# An antibody Fv against the toxin RelE

The target is the addiction module toxin RelE: MKYKIKFKKSVIRDLRKITKPEVEKLLKQITQNLPSETKRCPKLKDRFKGLRKYRIGNYRIIFVLLENTVLITRISHRKDIYKKL

The starting antibody, with each chain numbered sequentially, is: VH: DVQLQESGPSLVKPSQTLSLTCSVTGDSVTNGDWSWIRKFPGNRLEYMGYVNENGGTAYNPSLKSRISITRDTSKNQYYLDLNSVTTEDTATYYCANEYLDYWGQGTLVTVSA VL: DIVLTQSPATLSVTPGNSVSLSCRASQSVLFMLHWYQQKSHESPRLLIKYIFQRESGIPSRFRGRGRGTRFRLSINSVETEDFGMYFCQQSFEDPPTFGGGTKLEIK

Predicted structure:
């Protein structure tokens, strides 16, 4: 089954912190690869039920699976791990 | 499947408040943002604003002193109030979800003396 | 506000021929550019999100392309049900804005 990709508004804010060429690379990998890898991506803790993460280089892509949709909720750099939720 | 339906008066007099209701089925108004959009004669579309999952709002600056969007989570409805209308507010009004992939059927509101 | 300029305003085509509709943004909207169809007496129908992602049930003859400020919607081998209004819309910057539309009509 092929998933559609959607982005929450929070992602727009996240992407503004990233250079345009790097955003284009991330979006290419998200759209090409993530739909086929959805259920293989690890889940976050139970209090974030339904959220999963997908790693691209130094970035984490946080998403939730809905019916036919991969809903991207956050894109964060790995070094921002020290900044809590 | 998400469905949205607008309801309210089709005729409003100048200087009055235009009030519309959007009834949502198949999703909760507490999930994400819920939008109002209008289409003027001549096919110009204008995004008016939204109410978010916590009841917070954001409005188009062109309308900010006149517009109010609210919700009633127990009825799964959200509302548009547009104050001090003029004939330039004559338009078809749509409600829509956050991603603008589900729209109501639209309701024509005419502002006329 | 980000202004989206669509051209042409009206496009007359014989069914079976192909067309291309233009949308230009006043500043970059990255990939946050979407296309809608609206037929008479209907609500807008989302065709394509994020430049090229066709919505469920949208025929493959509809294709989006573009980048940054310049975008196109192509319709290969136009069918009679394709006639109507087409709008582009950006969601990169608040408020979201729409183009002025292109009317696709039978020649």

All structures and binding effects described here come from computational prediction, not from experiment.

## Around Lys9 and the Phe7 patch

Step 1. L:Asp94, in CDR-L3, only grazes the target's Lys9 (H: and L: mark the antibody's heavy and light chains, and target residues have no prefix). What happens if we mutate L:Asp94 to Val?

Result: Predicted affinity falls sharply, and the complex can no longer be modelled with confidence. So faint a contact does not explain the drop, though a branched, hydrophobic side chain may suit this loop poorly. The starting design remains the baseline, the best design so far.

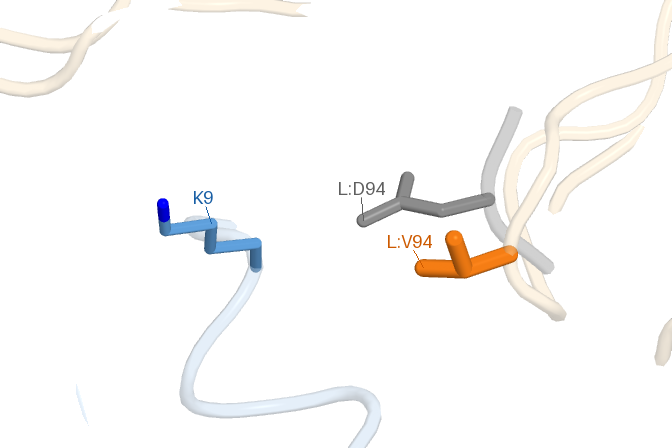
L:Asp94 to Val beside Lys9, with the old side chain in gray, the new one in orange and the target in blue. In every panel, a dashed line is a polar contact in that particular model; some don't hold up in repeat predictions, and the text doesn't count them.

Step 2. H:Asp33, in CDR-H1, forms a salt bridge with Lys9, while L:Phe31, in CDR-L1, rests against Phe7, Leu15 and Leu27. What do H:Asp33 to Asn and L:Phe31 to Leu do together?

Result: The predicted effect is strongly negative, and no reliable binding arrangement emerges. Asn lacks the charge for a salt bridge and Leu offers less hydrophobic surface, so either could be responsible. Neither is kept.

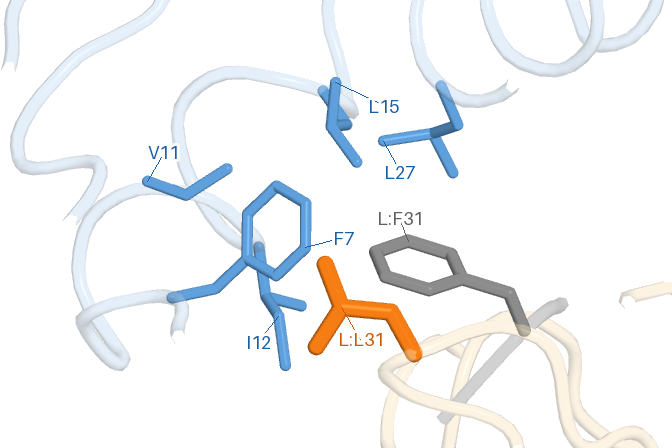
L:Phe31 to Leu, with the target's Phe7, Val11, Ile12, Leu15 and Leu27.

Step 3. Stay with L:Phe31 and its neighbours Phe7, Leu15 and Leu27. How does L:Phe31 to Gln fare alone?

Result: Predicted binding is reduced, and the antibody's placement is again uncertain. A polar amide is probably a poor partner for this oily patch. The baseline stands.

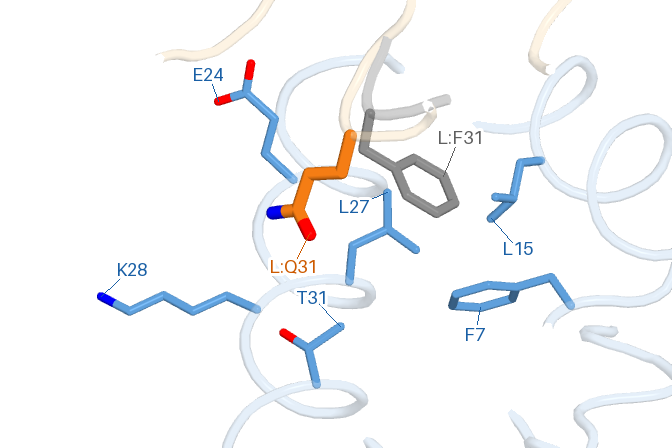
L:Phe31 to Gln, with the target's Phe7, Leu15, Glu24, Leu27, Lys28 and Thr31.

Step 4. H:Tyr99, in CDR-H3, lies against Lys6 and Leu71, and L:Phe31 still covers Phe7, Leu15 and Leu27. What if we combine H:Tyr99 to Phe with L:Phe31 to Leu?

Result: The modelled interaction gets stronger, and both mutations enter the baseline. H:Phe99 keeps the same partners, suggesting that the ring matters more than the hydroxyl, while L:Leu31 touches only Leu27. We cannot divide the credit. Since Leu is acceptable here, however, suspicion for step 2 shifts toward H:Asp33 to Asn.

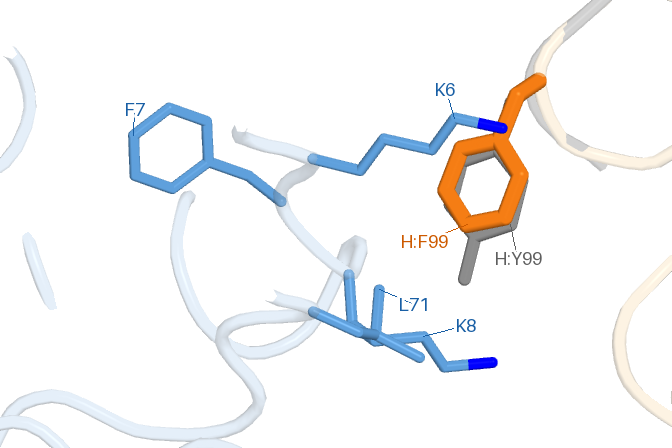
H:Tyr99 to Phe, with the target's Lys6, Phe7, Lys8 and Leu71.

Step 5. Neither H:Asn52, in CDR-H2, nor L:Pro96, in CDR-L3, makes a consistent contact with the target. What follows from H:Asn52 to Asp plus L:Pro96 to Glu?

Result: Predicted affinity rises, and the pair is carried forward. H:Asp52 stays out of steady contact, but L:Glu96 forms a salt bridge with Lys9. H:Asp33 gives up its own bridge and now leans against that lysine, as does H:Glu98, which also hydrogen-bonds to its backbone. Meanwhile L:Phe52 loses touch with Thr31, and L:Phe92 with Ile12. A better acidic setting for Lys9 is a plausible reason for the gain, although neither mutation is tested alone.

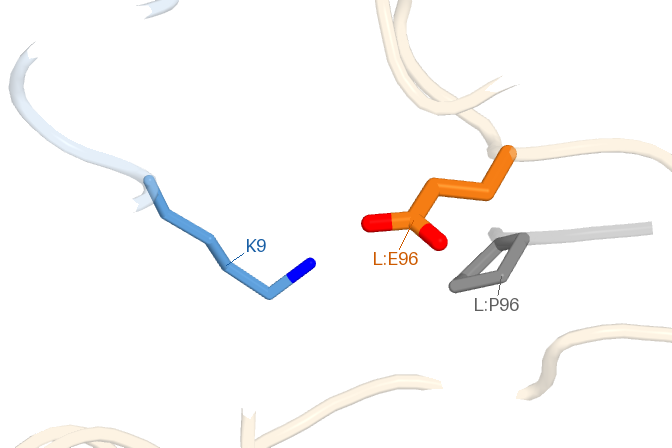
L:Pro96 to Glu, with the target's Lys9.

## The helices and the neighbouring loop

Step 6. L:Glu93, in CDR-L3, just brushes Arg16. What does the shorter acid do, in L:Glu93 to Asp?

Result: Predicted binding is essentially unchanged, so the baseline stays. L:Asp93 does form a salt bridge with Arg16. Perhaps the cost of shedding water cancels the attraction, as often happens with charge pairs at a protein surface.

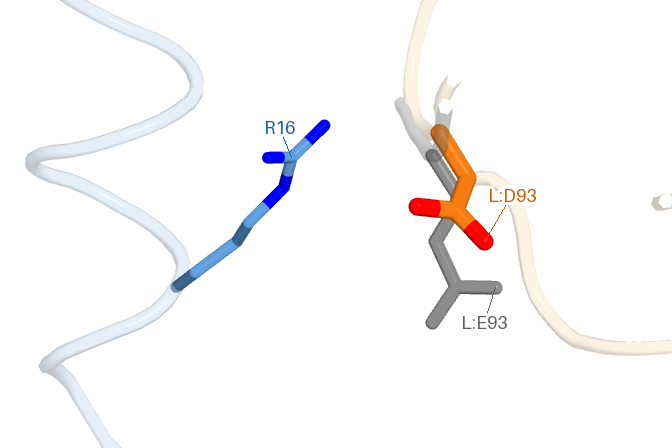
L:Glu93 to Asp, with the target's Arg16.

Step 7. In the current baseline, L:Leu31 touches both Phe7 and Leu27, and L:Ser91, in CDR-L3, skims Ile12. What about L:Leu31 to Ile with L:Ser91 to Asp?

Result: The predicted effect is about neutral, and neither mutation is adopted. L:Ile31 holds Leu27 but loses Phe7, while L:Asp91 remains at the margin of Ile12. Elsewhere, L:Leu30 reaches Leu27 and L:Ser56 hydrogen-bonds to Lys4. Ile preserves the hydrophobic character of position 31, and the small gains and losses may balance.

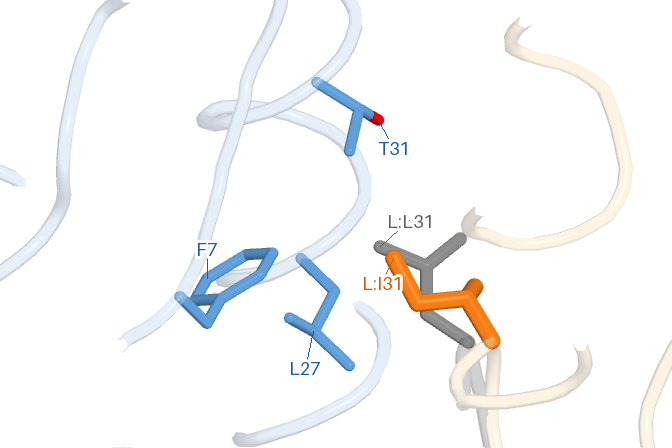
L:Leu31 to Ile, with the target's Phe7, Leu27 and Thr31.

Step 8. H:Glu98, in CDR-H3, forms a salt bridge with Lys8 in a target loop, lies against Lys9 and hydrogen-bonds to its backbone. L:Leu31 sits against Phe7 and Leu27. Where do H:Glu98 to Pro and L:Leu31 to Lys take us?

Result: The modelled interaction gets weaker, and we keep the baseline. H:Pro98 retains only a faint touch on Lys9, and L:Lys31 keeps Leu27 but not Phe7. L:Tyr50 slips off Ile5, while L:Met32 gains Leu27 and L:Ser56 bonds to Lys4. Removing a well-connected acid could explain the decline, but so could putting a charge on a hydrophobic patch.

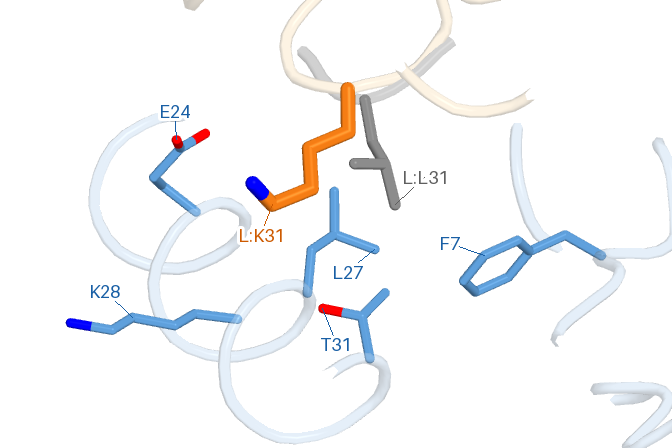
L:Leu31 to Lys, with the target's Phe7, Glu24, Leu27, Lys28 and Thr31.

## The strand and the helical face

Step 9. L:Gln53, in CDR-L2, lies along Lys4 and Ile5 and hydrogen-bonds to the Ile5 backbone. With a lysine so close, what does L:Gln53 to Glu do?

Result: Predicted affinity falls, so Gln stays. L:Glu53 keeps the backbone bond and the contact with Lys4, but it forms no salt bridge and no longer nestles against Ile5. A neutral amide probably fits this strand better than an unpaired charge.

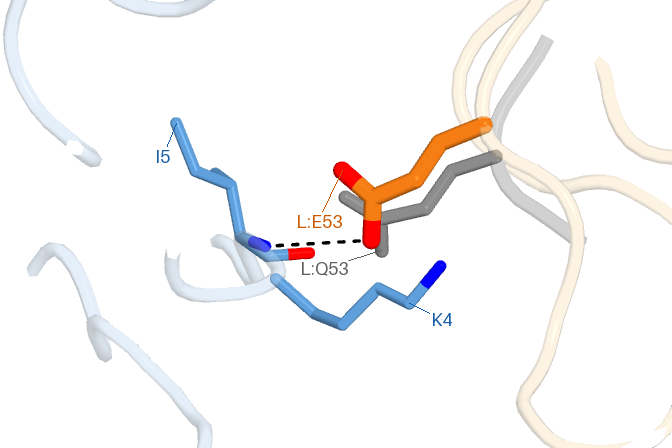
L:Gln53 to Glu, with the target's Lys4 and Ile5.

Step 10. L:Phe92, in CDR-L3, rests on Arg16 and makes a backbone hydrogen bond with it. How does the site respond to L:Phe92 to Trp?

Result: Predicted binding is improved, and Trp joins the baseline. It preserves the interactions with Arg16 and extends over Ile12, Leu15, Lys20 and Val23. L:Ser28 gains a backbone hydrogen bond with Lys20 and L:Met32 reaches Leu27, though L:Tyr50 loses Ile5. This single mutation earns the credit, most likely because the larger ring covers nonpolar helical surface that Phe leaves open.

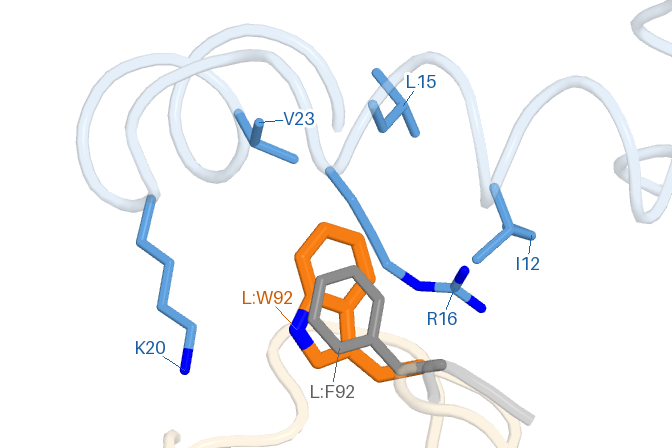
L:Phe92 to Trp, with the target's Ile12, Leu15, Arg16, Lys20 and Val23.

## Along CDR-L2 and CDR-L3

Step 11. L:Ser56, in CDR-L2, has only a glancing contact with Lys4. What is the effect of L:Ser56 to Arg?

Result: Predicted affinity holds about level, and the baseline is retained. The arginine finds no lasting partner on the target. It may simply point into solvent, away from the like charge of Lys4.

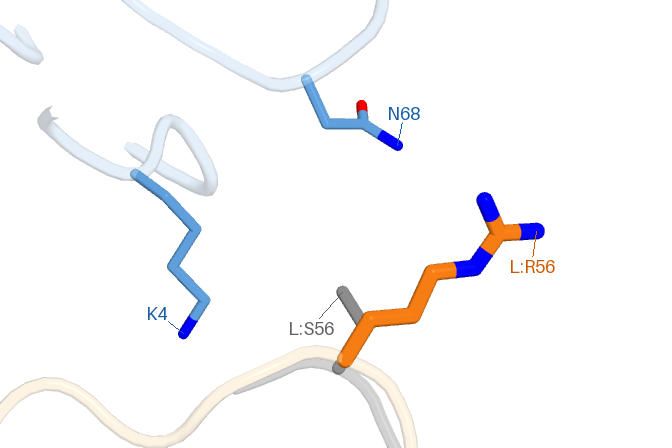
L:Ser56 to Arg, with the target's Lys4 and Asn68.

Step 12. L:Arg54, in CDR-L2, makes a backbone hydrogen bond with Lys4, and L:Asp94 by now forms a salt bridge with Arg16. What happens with L:Arg54 to Gly and L:Asp94 to Ser?

Result: There is little change in predicted binding, and the pair is not kept. L:Gly54 preserves the backbone bond, which needs no side chain, while L:Ser94 only grazes Arg16. Unless the mutations offset each other, that salt bridge adds little. The drop with Val in step 1 may thus reflect more than lost charge, although the baseline then was different.

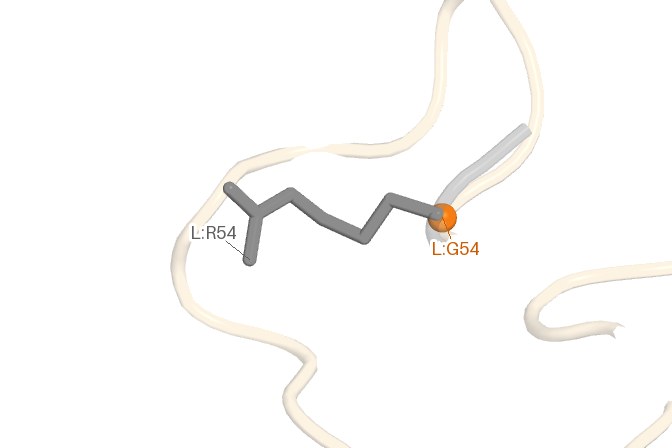
L:Arg54 to Gly, with no target residue near enough to be drawn.

Step 13. L:Ser91 is in slight contact with Ile12 and Arg16. What does L:Ser91 to Gly change?

Result: The modelled interaction is about as strong as before, and Ser stays. L:Gly91 skims only Ile12. As step 7 also suggests, this side chain seems to contribute little.

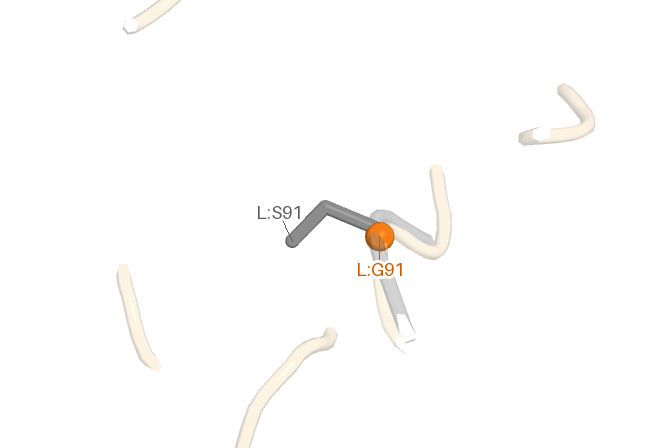
L:Ser91 to Gly, with no target residue near enough to be drawn.

Step 14. H:Asp101, in CDR-H3, forms a salt bridge with Lys6. L:Tyr50, in CDR-L2, lies over Lys6 and Phe7 and hydrogen-bonds to the Phe7 backbone. What comes of H:Asp101 to Gln together with L:Tyr50 to Leu?

Result: Predicted affinity falls steeply, leaving the baseline as it is. H:Gln101 offers Lys6 a hydrogen bond in place of the salt bridge. L:Leu50 touches Ile5 and Phe7 but loses Lys6 and the backbone bond, and L:Leu30 shifts from Lys20 to Leu27. Both mutations appear to loosen the hold on the strand, and we cannot tell which costs more.

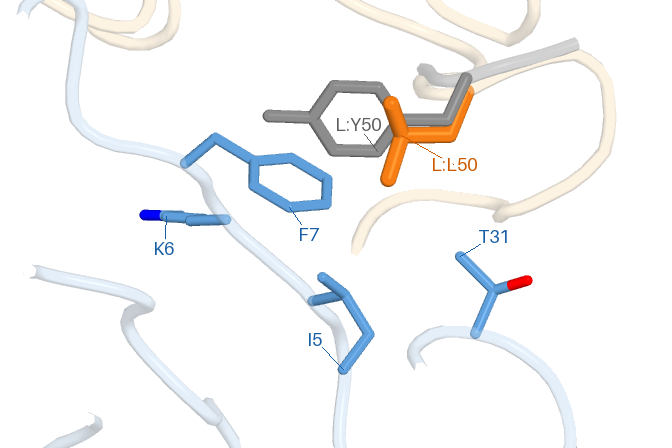
L:Tyr50 to Leu, with the target's Ile5, Lys6, Phe7 and Thr31.

Step 15. L:Gln53 still lies along Lys4 and Ile5, bonded to the Ile5 backbone, and L:Ser91 still brushes Ile12 and Arg16. What do L:Gln53 to Gly and L:Ser91 to Ala do?

Result: The predicted effect is negative, and neither is adopted. L:Gly53 drops out of regular contact with the target, while L:Ala91 just reaches Ile12. Because position 91 appears tolerant of Gly and Asp, losing Gln is the likelier cause.

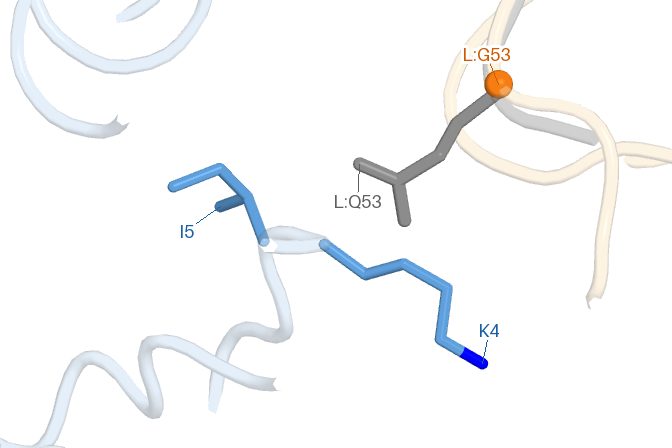
L:Gln53 to Gly, with the target's Lys4 and Ile5.

## What RelE asks of a binder

The best design overall is the baseline set in step 10: VH: DVQLQESGPSLVKPSQTLSLTCSVTGDSVTNGDWSWIRKFPGNRLEYMGYVDENGGTAYNPSLKSRISITRDTSKNQYYLDLNSVTTEDTATYYCANEFLDYWGQGTLVTVSA VL: DIVLTQSPATLSVTPGNSVSLSCRASQSVLLMLHWYQQKSHESPRLLIKYIFQRESGIPSRFRGRGRGTRFRLSINSVETEDFGMYFCQQSWEDPETFGGGTKLEIK

It carries H:Asn52 to Asp, H:Tyr99 to Phe, L:Phe31 to Leu, L:Pro96 to Glu and L:Phe92 to Trp. Its predicted binding is greatly improved over the start, and its interface is modelled with confidence.

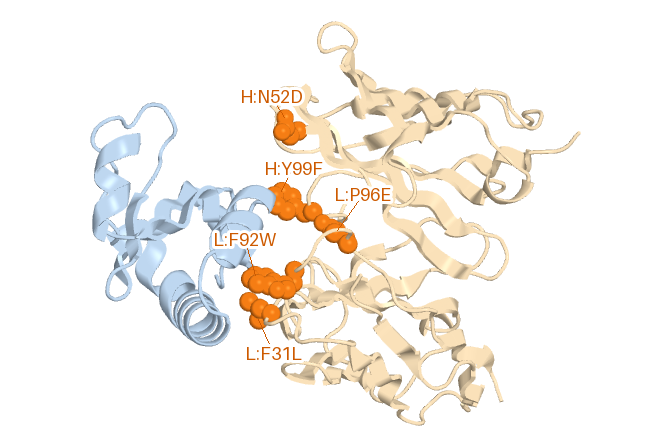
The final complex, with the target in pale blue, the antibody in pale orange and the side chains that differ from the start as orange spheres.

The predictions favor acids aimed at the target's central lysines: H:Asp101 at Lys6, H:Glu98 at Lys8 and L:Glu96 at Lys9, with H:Asp33 alongside. Along the strand, they favor L:Tyr50 and a neutral L:Gln53, which both bond to the target's backbone, and an aromatic ring at H:99 against Lys6 and Leu71. Over the helices, they favor a large aromatic, L:Trp92, spanning Ile12 to Val23, and a hydrophobic side chain at L:31 beside Phe7 and Leu27. The clearest support is for L:Trp92 and L:Gln53, since most of the other evidence comes from paired mutations.

The same predictions argue against polar or charged residues at L:31, Glu or Gly at L:53, Val at L:94, and giving up the central acids or L:Tyr50. Positions L:54, L:56, L:91 and L:93 appear to tolerate the changes tried, and a new salt bridge to Arg16 brings no predicted gain.